# Editing a nanobody against a Panacea domain protein

The target was an antitoxin SocA-like Panacea domain-containing protein from Actinomycetota, and the binder was a 123-residue nanobody. All structures and binding effects here were predicted, not measured, and could be mistaken.

Target sequence: MSAPPVRLEELILYVSRRMAADRHVGAGRIKLAKLLWRIDFTAYWKLGRPVSEATYTADRLGPVPAQEMMATRDLEAAGRFEWENDWARRRAPIARDEPRMEMFTVEERALIDDVIERHRNENAAQMVEDAHLFPGWVHAWRDGQGRGVEIPYESVFWDRRTEPTAAELRHARRLADEFAHLL

Starting nanobody: QVQLVESGGGLVQAGGSLRLSCAASESISSFEIMGWFRQAPGPEREFVATINIDSGSTYYRNSVKGRFTISRDNAKNTVYLQMNNMKPEDTAVYYCAAEDKASRSRLFGKIYWGQGTQVTVSS

Predicted structure:
């Protein structure tokens, strides 16, 4: 298994620190993954390349960085990160060290901060609902047959409709509700 | 409905220059970012250049850096792509795109696309 990108590790530290400092609603493991997905795919559209260099794959709760688990384990081993349970039994990502933000350009940092701020008040279930509407995920997931299938960054341009149907919204909400106890 | 209309495409000799324009049907101050993408014969549309409308910050695909310049004229609601020292690999249909500032949460922001303009670089 290849080593996770250093840029992904530093981004995890930064987003984790910001979720805690800004008192994000539902600031847990699932929300971390959804923020990373939004940051990287937004950067691909707006800046021509992702921030973290992560590969994304289809998971039941939406796109996830393929290297995320390895990245957080490496950060934990280095004493820079840990998972803490809160009173609601959610696993909260805790940064224990300063992220090395010098590797990100001013434009990348502005984009990262904007995504974090826009989603401050959205809990993990709301972010999962939106992720289930993303065409790249829908295509890769194939109604459960595509777990672990790569979601290409180019899928940010796959917009075949201007808005989701009422049926798609009900389905995405049902999936998010089924896993709300984990969010 | 926002409309984007590209113009300025055509045939150019290698080493030559072209200037593309993208006129928007409303004030470009209503967009967060505008940009140029291209699609050659083949499967994928690729990033060329973008500009943040408020800040003026620009971003380029590495293969066009130093040769292409994106700019905007807010008074004319137009974004330009100045293409210099053109190469055969620049041959493509060039598309203008704009992201609506009003999109905030549910999906990525709504993106408007033009219909494209053909650019052909002969050797």
């Amino acid at each position: 298994m290849s080593a996770p990108p250093v840029r992904l590790e530093e981004l995890i530290l930064y987003v984790s620190r910001r979720m805690a400092a800004d008192r994000h609603v539902g600031a847990g493991r699932i929300k971390l993954a959804k923020l990373l997905w939004r940051i990287d795919f937004t950067a691909y559209w707006k800046l021509g390349r992702p921030v973290s260099e992560a590969t994304y794959t289809a998971d039941r709760l939406g796109p996830v960085p393929a290297q995320e688990m390895m990245a957080t384990r490496d950060l934990e081993a280095a004493g820079r990160f840990e998972w803490e349970n809160d009173w609601a039994r959610r696993r909260a990502p805790i940064a224990r060290d300063e992220p090395r933000m010098e590797m990100f350009t001013v434009e990348e940092r502005a984009l990262i901060d904007d995504v974090i701020e826009r989603h401050r008040n959205e809990n993990a279930a709301q972010m999962v609902e939106d992720a289930h509407l993303f065409p790249g995920w829908v295509h890769a997931w194939r109604d459960g047959q595509g777990r672990g299938v790569e979601i290409p960054y180019e899928s940010v341009f796959w917009d075949r409709r201007t808005e989701p149907t009422a049926a798609e919204l009900r389905h995405a909400r049902r999936l998010a509700d089924e896993f709300a106890h984990l969010l | 409905q926002v409309q984007l209309v590209e113009s300025g495409g055509g045939l150019v000799q290698a080493g030559g220059s072209l200037r593309l324009s993208c006129a928007a049907s409303e004030s470009i101050s209503s967009f967060e970012i505008m940009g140029w993408f291209r699609q050659a014969p083949g499967p994928e549309r690729e990033f060329v250049a973008t500009i943040n409308i408020d800040s003026g910050s620009t971003y380029y695909r590495n293969s066009v850096k130093g040769r292409f310049t994106i700019s905007r004229d807010n008074a004319k609601n137009t974004v330009y792509l100045q293409m210099n020292n053109m190469k055969p690999e620049d041959t493509a249909v060039y598309y203008c795109a704009a992201e609506d500032k009003a999109s905030r949460s549910r999906l990525f922001g709504k993106i408007y696309w033009g219909q494209g303009t053909q650019v052909t670089v002969s050797s």

Residues are numbered sequentially along each chain, not by an antibody scheme.

The starting design sat against a largely helical surface. Its CDR3 residue F108 nestled among the target's W37, R38, F41, T42, F134 and V156, while nearby R106 formed a salt bridge with target D130. The binder's I33 and E99 met the target's W45 and K46, and its framework residues F37 and W113 lay against target F157. Each round edited the working design, the best one so far.

## Round 1: N52Y

Set against the starting design, the N52Y variant was predicted to bind better. In CDR2, asparagine had made no steady contact, whereas tyrosine brushed the target's K46, L47 and L111. The larger ring plausibly reached a greasy patch that the short amide could not. Binder I111 also settled against target F157. This variant became the working design.

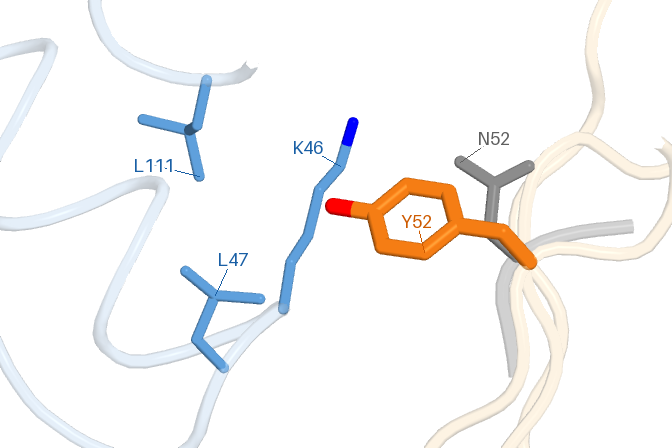
N52Y, with the old side chain in gray, the new one in orange and target residues K46, L47 and L111 in blue. The close-ups each come from a single predicted structure, whose polar contacts are dashed; the text follows the consensus of the predictions, so the two can differ.

## Round 2: T50I+G109Y

Predicted binding after T50I+G109Y was much weaker. The CDR2 threonine had hydrogen-bonded to the backbone of target K46, which isoleucine could only rest against. In CDR3, tyrosine reached target T42, but glycine's backbone hydrogen bond to target R160 disappeared. Either lost bond, or crowding by the larger residues, could have been responsible.

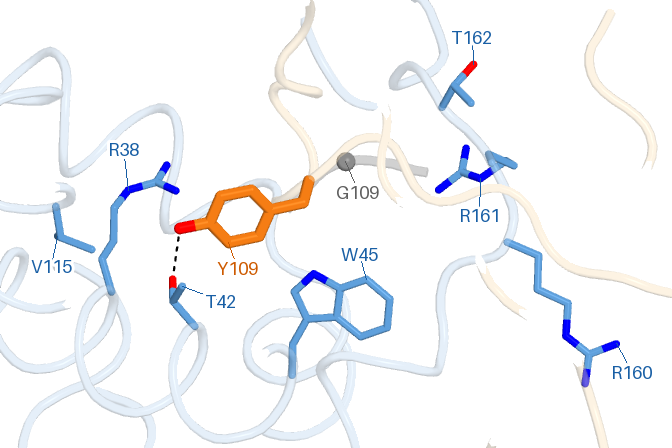
G109Y among target residues including T42, W45 and R160.

## Round 3: E32K+F108L

In this binder, E32K+F108L sharply reduced predicted binding. The CDR1 glutamate had formed a salt bridge with target K46, whereas lysine put a positive charge near target K46 and R118. Leucine at 108 touched target W45 and V156 but gave up most of phenylalanine's pocket, and the pose shifted. Both charge repulsion and a poorly filled pocket were plausible causes.

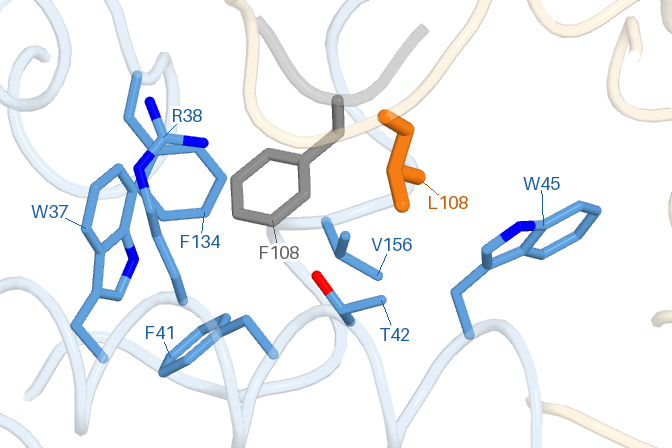
F108L with target residues including W37, F41, W45, F134 and V156.

## Round 4: E99Q+R104E

The E99Q+R104E variant was predicted to bind the target worse. Glutamine still lay against target W45, but offered target K46 only a neutral hydrogen bond in place of a salt bridge. Also in CDR3, R104 had paired with target D114 and leaned on R118, while its replacement found no steady partner. The cost may have come from either lost charge pair.

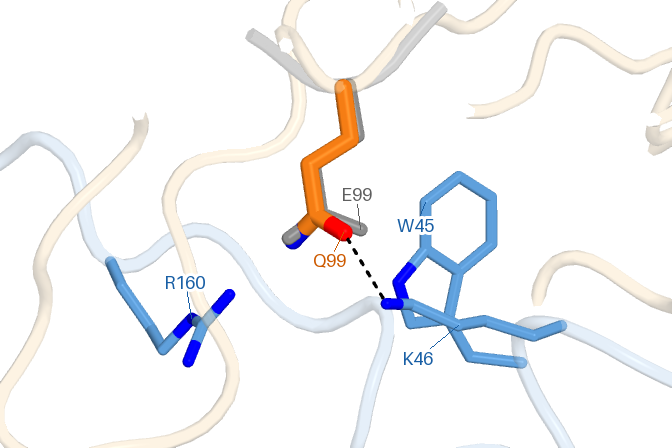
E99Q beside target W45, K46 and R160.

## Round 5: S57K+L107D

Of the working design and the S57K+L107D variant, the better predicted binder was the working design, by far. The CDR2 serine had grazed target E107, yet lysine formed no salt bridge there. The binder's L107 had lain against target L133 and R161, while aspartate merely skimmed R160. A short, charged side chain may have suited that partly greasy surface poorly, although the edits were not separated.

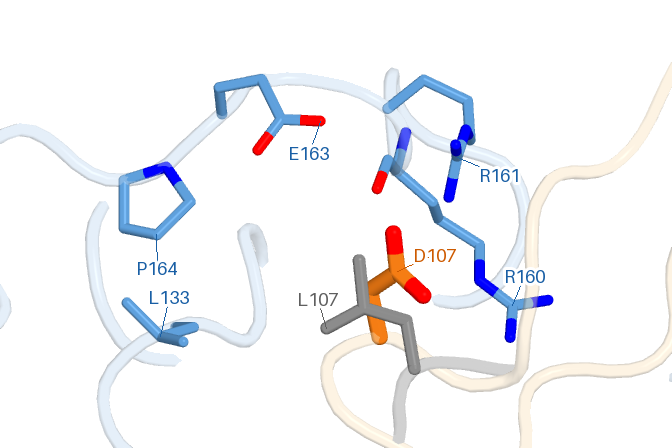
L107D near target L133, R160 and R161.

## Round 6: L107H+K110I

The way I read the prediction, L107H+K110I was a gain for binding. Histidine traded leucine's packing for light contact with target R38, L133, D159 and the loop from R161 to P164. Its polar ring may have suited this mixed surface. Isoleucine at 110, like lysine, only grazed target T162, but it removed a positive charge near an arginine-bearing loop. The binder's framework R45 also came to rest on target F157 and R160. Both edits were carried forward.

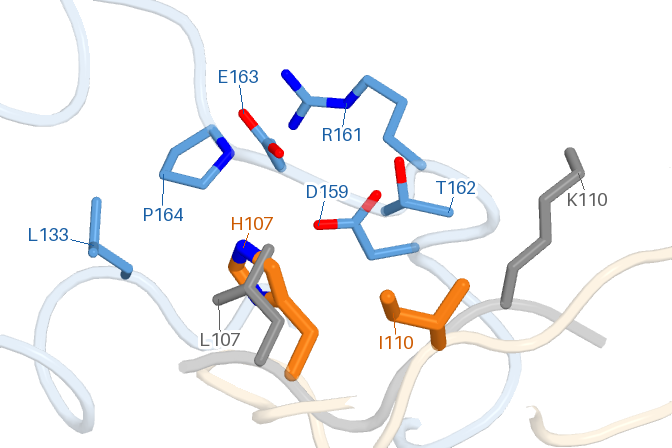
L107H+K110I beside target L133, D159 and R161 through P164.

## Round 7: R106S

Compared with the working design, the R106S variant had far inferior predicted binding. Arginine had formed a salt bridge with target D130 and stretched along L133 and P164. Serine kept the backbone hydrogen bond to target R38 and hydrogen-bonded to D130, but lacked both the charge and the reach. The pose shifted, suggesting that arginine had helped hold CDR3 in place.

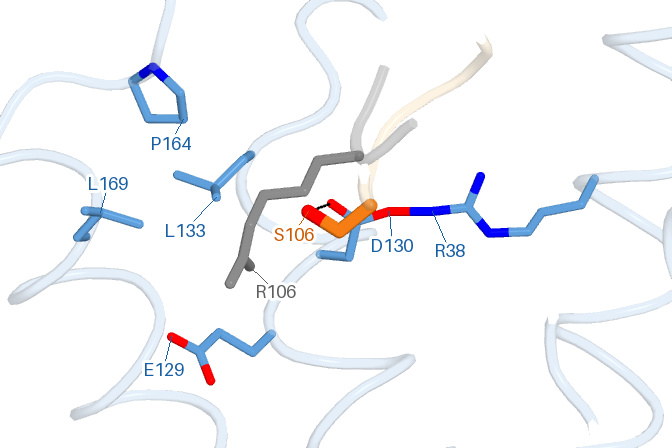
R106S with target residues including R38, D130, L133 and P164.

## Round 8: R106K

Binding after R106K was also computed to be much weaker. Lysine preserved the charge but made only faint contact with target R38 and D130, and again the pose moved. Taken with serine, this suggested that charge alone was insufficient. Arginine's flat guanidinium group can both pack and donate hydrogen bonds in several directions.

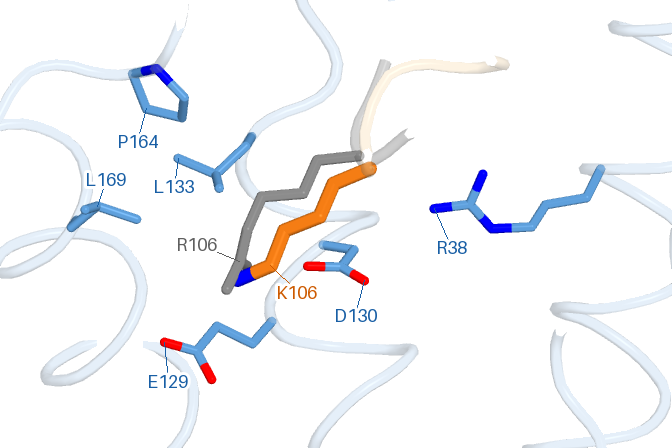
R106K with target residues including R38, D130, L133 and P164.

## Round 9: I33V+R104S

In this binder, I33V+R104S greatly reduced modelled binding. Valine in CDR1 touched target W45 and K46, as isoleucine had. Serine at 104 lost what had become only a light touch on target R118. Binder R45 also left target F157 and R160. The small changes at the edited sites did not explain so large a drop.

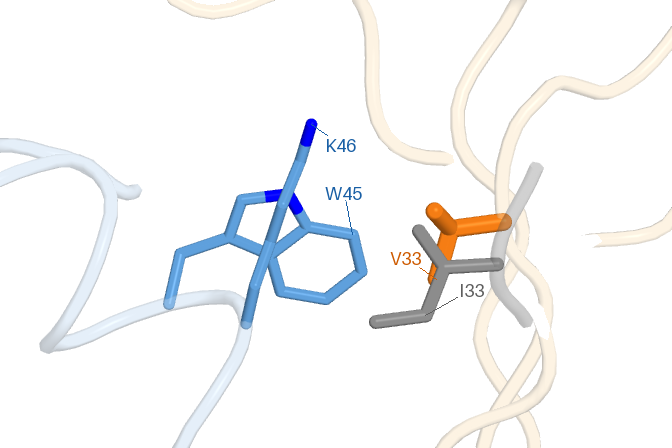
I33V against target W45 and K46.

## Round 10: I110T

The I110T variant was predicted to bind far worse. Both side chains only grazed target T162, though the neighboring binder F108 lost its backbone hydrogen bond to target W45. Since threonine is similarly branched but smaller and polar, hydrophobic bulk at 110 may have supported the shape of CDR3. The direct contacts offered no explanation.

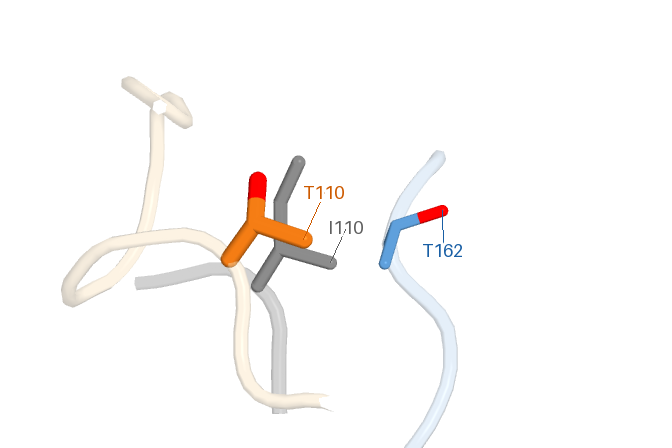
I110T near target T162.

## Round 11: I33V+S105T

Between the working design and the I33V+S105T variant, the prediction favored the working design. Valine again kept contact with target W45 and K46, and neither residue at CDR3 position 105 engaged the target steadily. As in round 9, binder R45 lost its hold on target F157 and R160. The shared I33V edit was a suspect, perhaps through looser packing, but it was never tried alone.

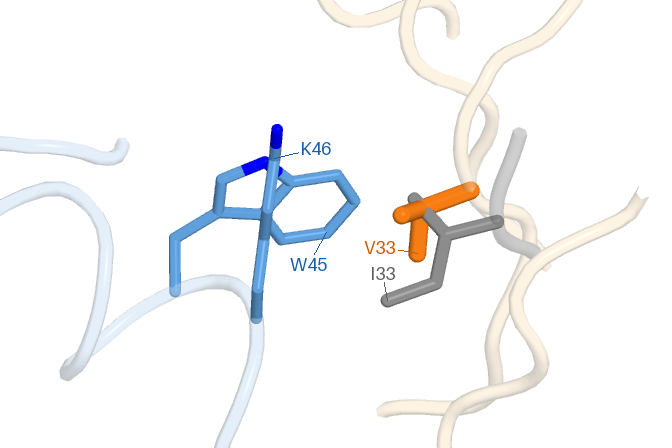
I33V beside target W45 and K46.

## Round 12: E99R+F108I

As I see it, E99R+F108I was a large predicted loss for binding. The variant yielded no reliable pose, so its contacts could not be read. It had reversed the charge facing target K46 and removed the aromatic ring from the pocket around target W37, F41 and F134. Either change could have undermined the fit.

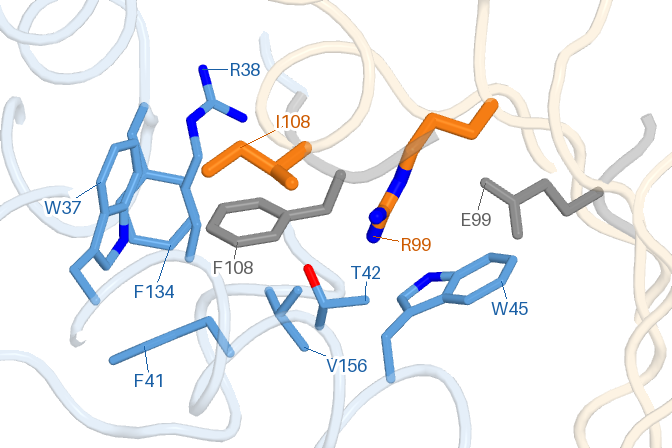
E99R+F108I with target residues including W37, F41, W45 and F134.

## Round 13: Y52T+F108N

Set against the working design, the Y52T+F108N variant was far inferior in predicted binding. Threonine lost tyrosine's contact with target L47. Asparagine hydrogen-bonded to target R38 and touched R160, but abandoned the hydrophobic pocket, and the pose changed. A polar contact apparently could not make up for the loss of both rings.

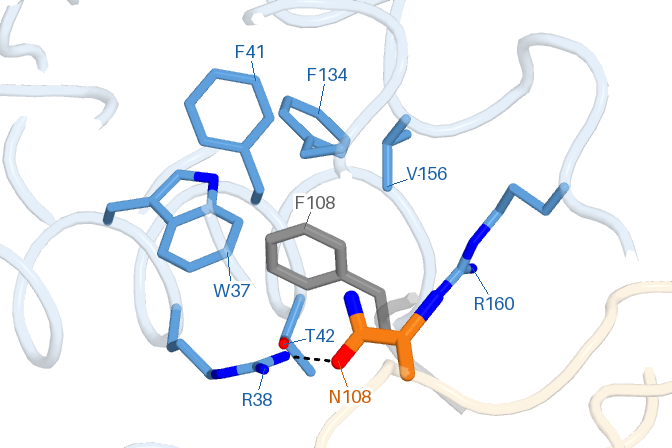
F108N among target residues including W37, R38, F41, F134 and R160.

## Round 14: F31I+E99D

Predicted binding after F31I+E99D was stronger. Neither residue at CDR1 position 31 made steady contact. Aspartate at 99 preserved the salt bridge to target K46 and packed against both it and W45, so the shorter acid may have allowed a closer fit. Elsewhere, binder Y52 reached target E107, and the backbone of binder K101 hydrogen-bonded to target R118. An indirect contribution from F31I remained possible, and both edits joined the working design.

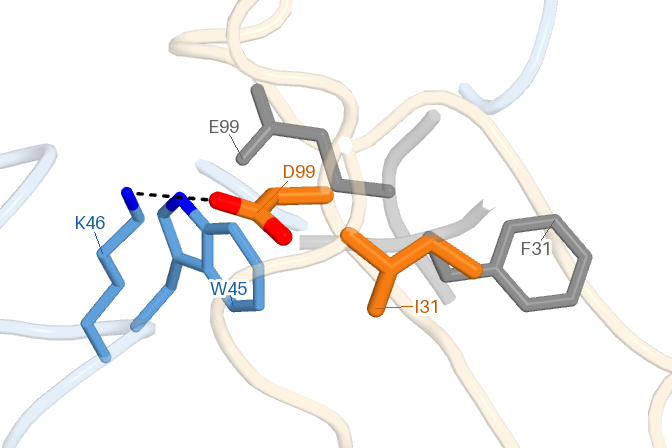
F31I+E99D with target W45 and K46.

## Round 15: Y52E

In this binder, Y52E reduced predicted binding. Glutamate gave up tyrosine's packing on target L47 and E107 for a salt bridge with target K46. The pose shifted, and binder E32 lost its own bridge to that lysine, pairing with target R118 instead. The new acid seemed to displace an existing partner while sacrificing a useful ring.

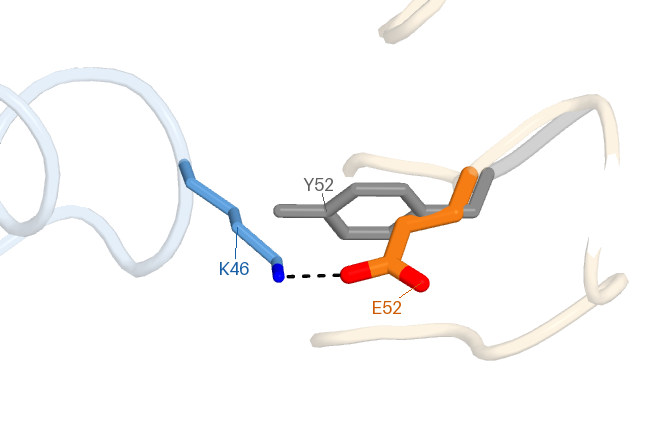
Y52E near target K46, with the old binder laid onto the new pose.

## Round 16: T50M+A98F

The T50M+A98F variant was expected to bind much worse, and no trustworthy pose emerged. Methionine could not supply threonine's hydrogen bond to the backbone of target K46. In CDR3, phenylalanine added considerable bulk where alanine had just touched target W45. The lost bond echoed round 2, but crowding was also possible.

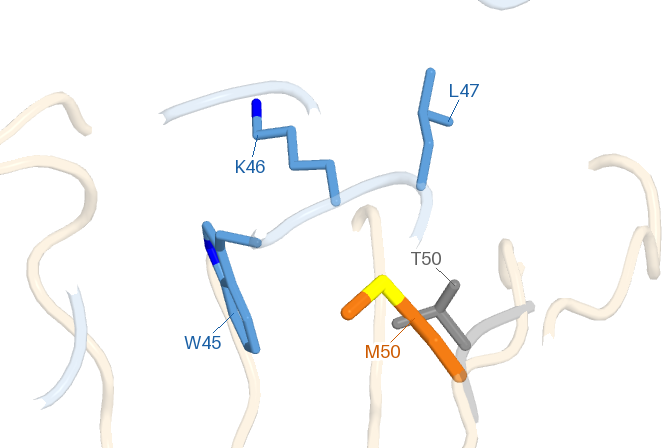
T50M beside target W45, K46 and L47.

## Round 17: Y59H

Of the working design and the Y59H variant, neither was the better predicted binder. In CDR2, histidine stayed against target L47 but lost tyrosine's packing and hydrogen bond with target E107. That contact therefore appeared dispensable, and the working design kept its tyrosine.

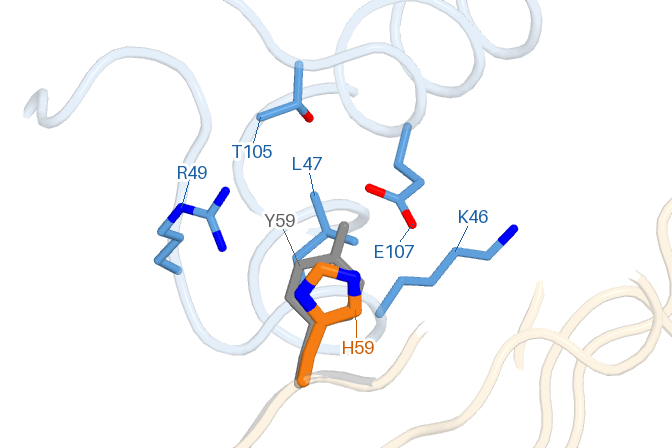
Y59H with target residues including L47 and E107.

## The resulting design

The best design came from round 14 and carried F31I+N52Y+E99D+L107H+K110I. It was predicted to bind far better than the start, with a confidently modelled interface.

Final nanobody: QVQLVESGGGLVQAGGSLRLSCAASESISSIEIMGWFRQAPGPEREFVATIYIDSGSTYYRNSVKGRFTISRDNAKNTVYLQMNNMKPEDTAVYYCAADDKASRSRHFGIIYWGQGTQVTVSS

In this model, binder H107 hydrogen-bonded to the backbone of target D159 and R161. Binder I110 lay against target W45 and F157, and binder R106 paired with target D159 rather than D130.

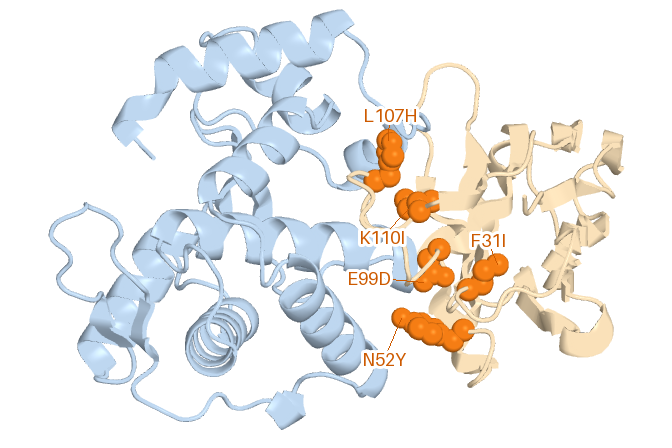
The final complex, with the target in pale blue, the binder in pale orange and side chains that differ from the start as orange spheres.

## What this target wants

The predictions favored phenylalanine at binder position 108, filling the pocket lined by target W37, F41, F134 and V156. Every replacement fared much worse, though each came with another edit. Single edits gave firmer support for arginine at binder 106, hydrophobic isoleucine at 110, and tyrosine at 52 against target L47.

Around target W45 and K46, the favored binder had acids at 32 and 99, isoleucine at 33, and threonine at 50 to bond with the target's backbone. Aspartate at 99 and histidine at 107, the latter facing the target's D159 to P164 loop, each arrived in a favorable pair of edits. Binder position 59 accepted either tyrosine or histidine.

The predictions argued against positive charges facing target K46, an acid at binder 52 or 107, bulkier residues in place of binder T50, and lysine as a stand-in for binder R106.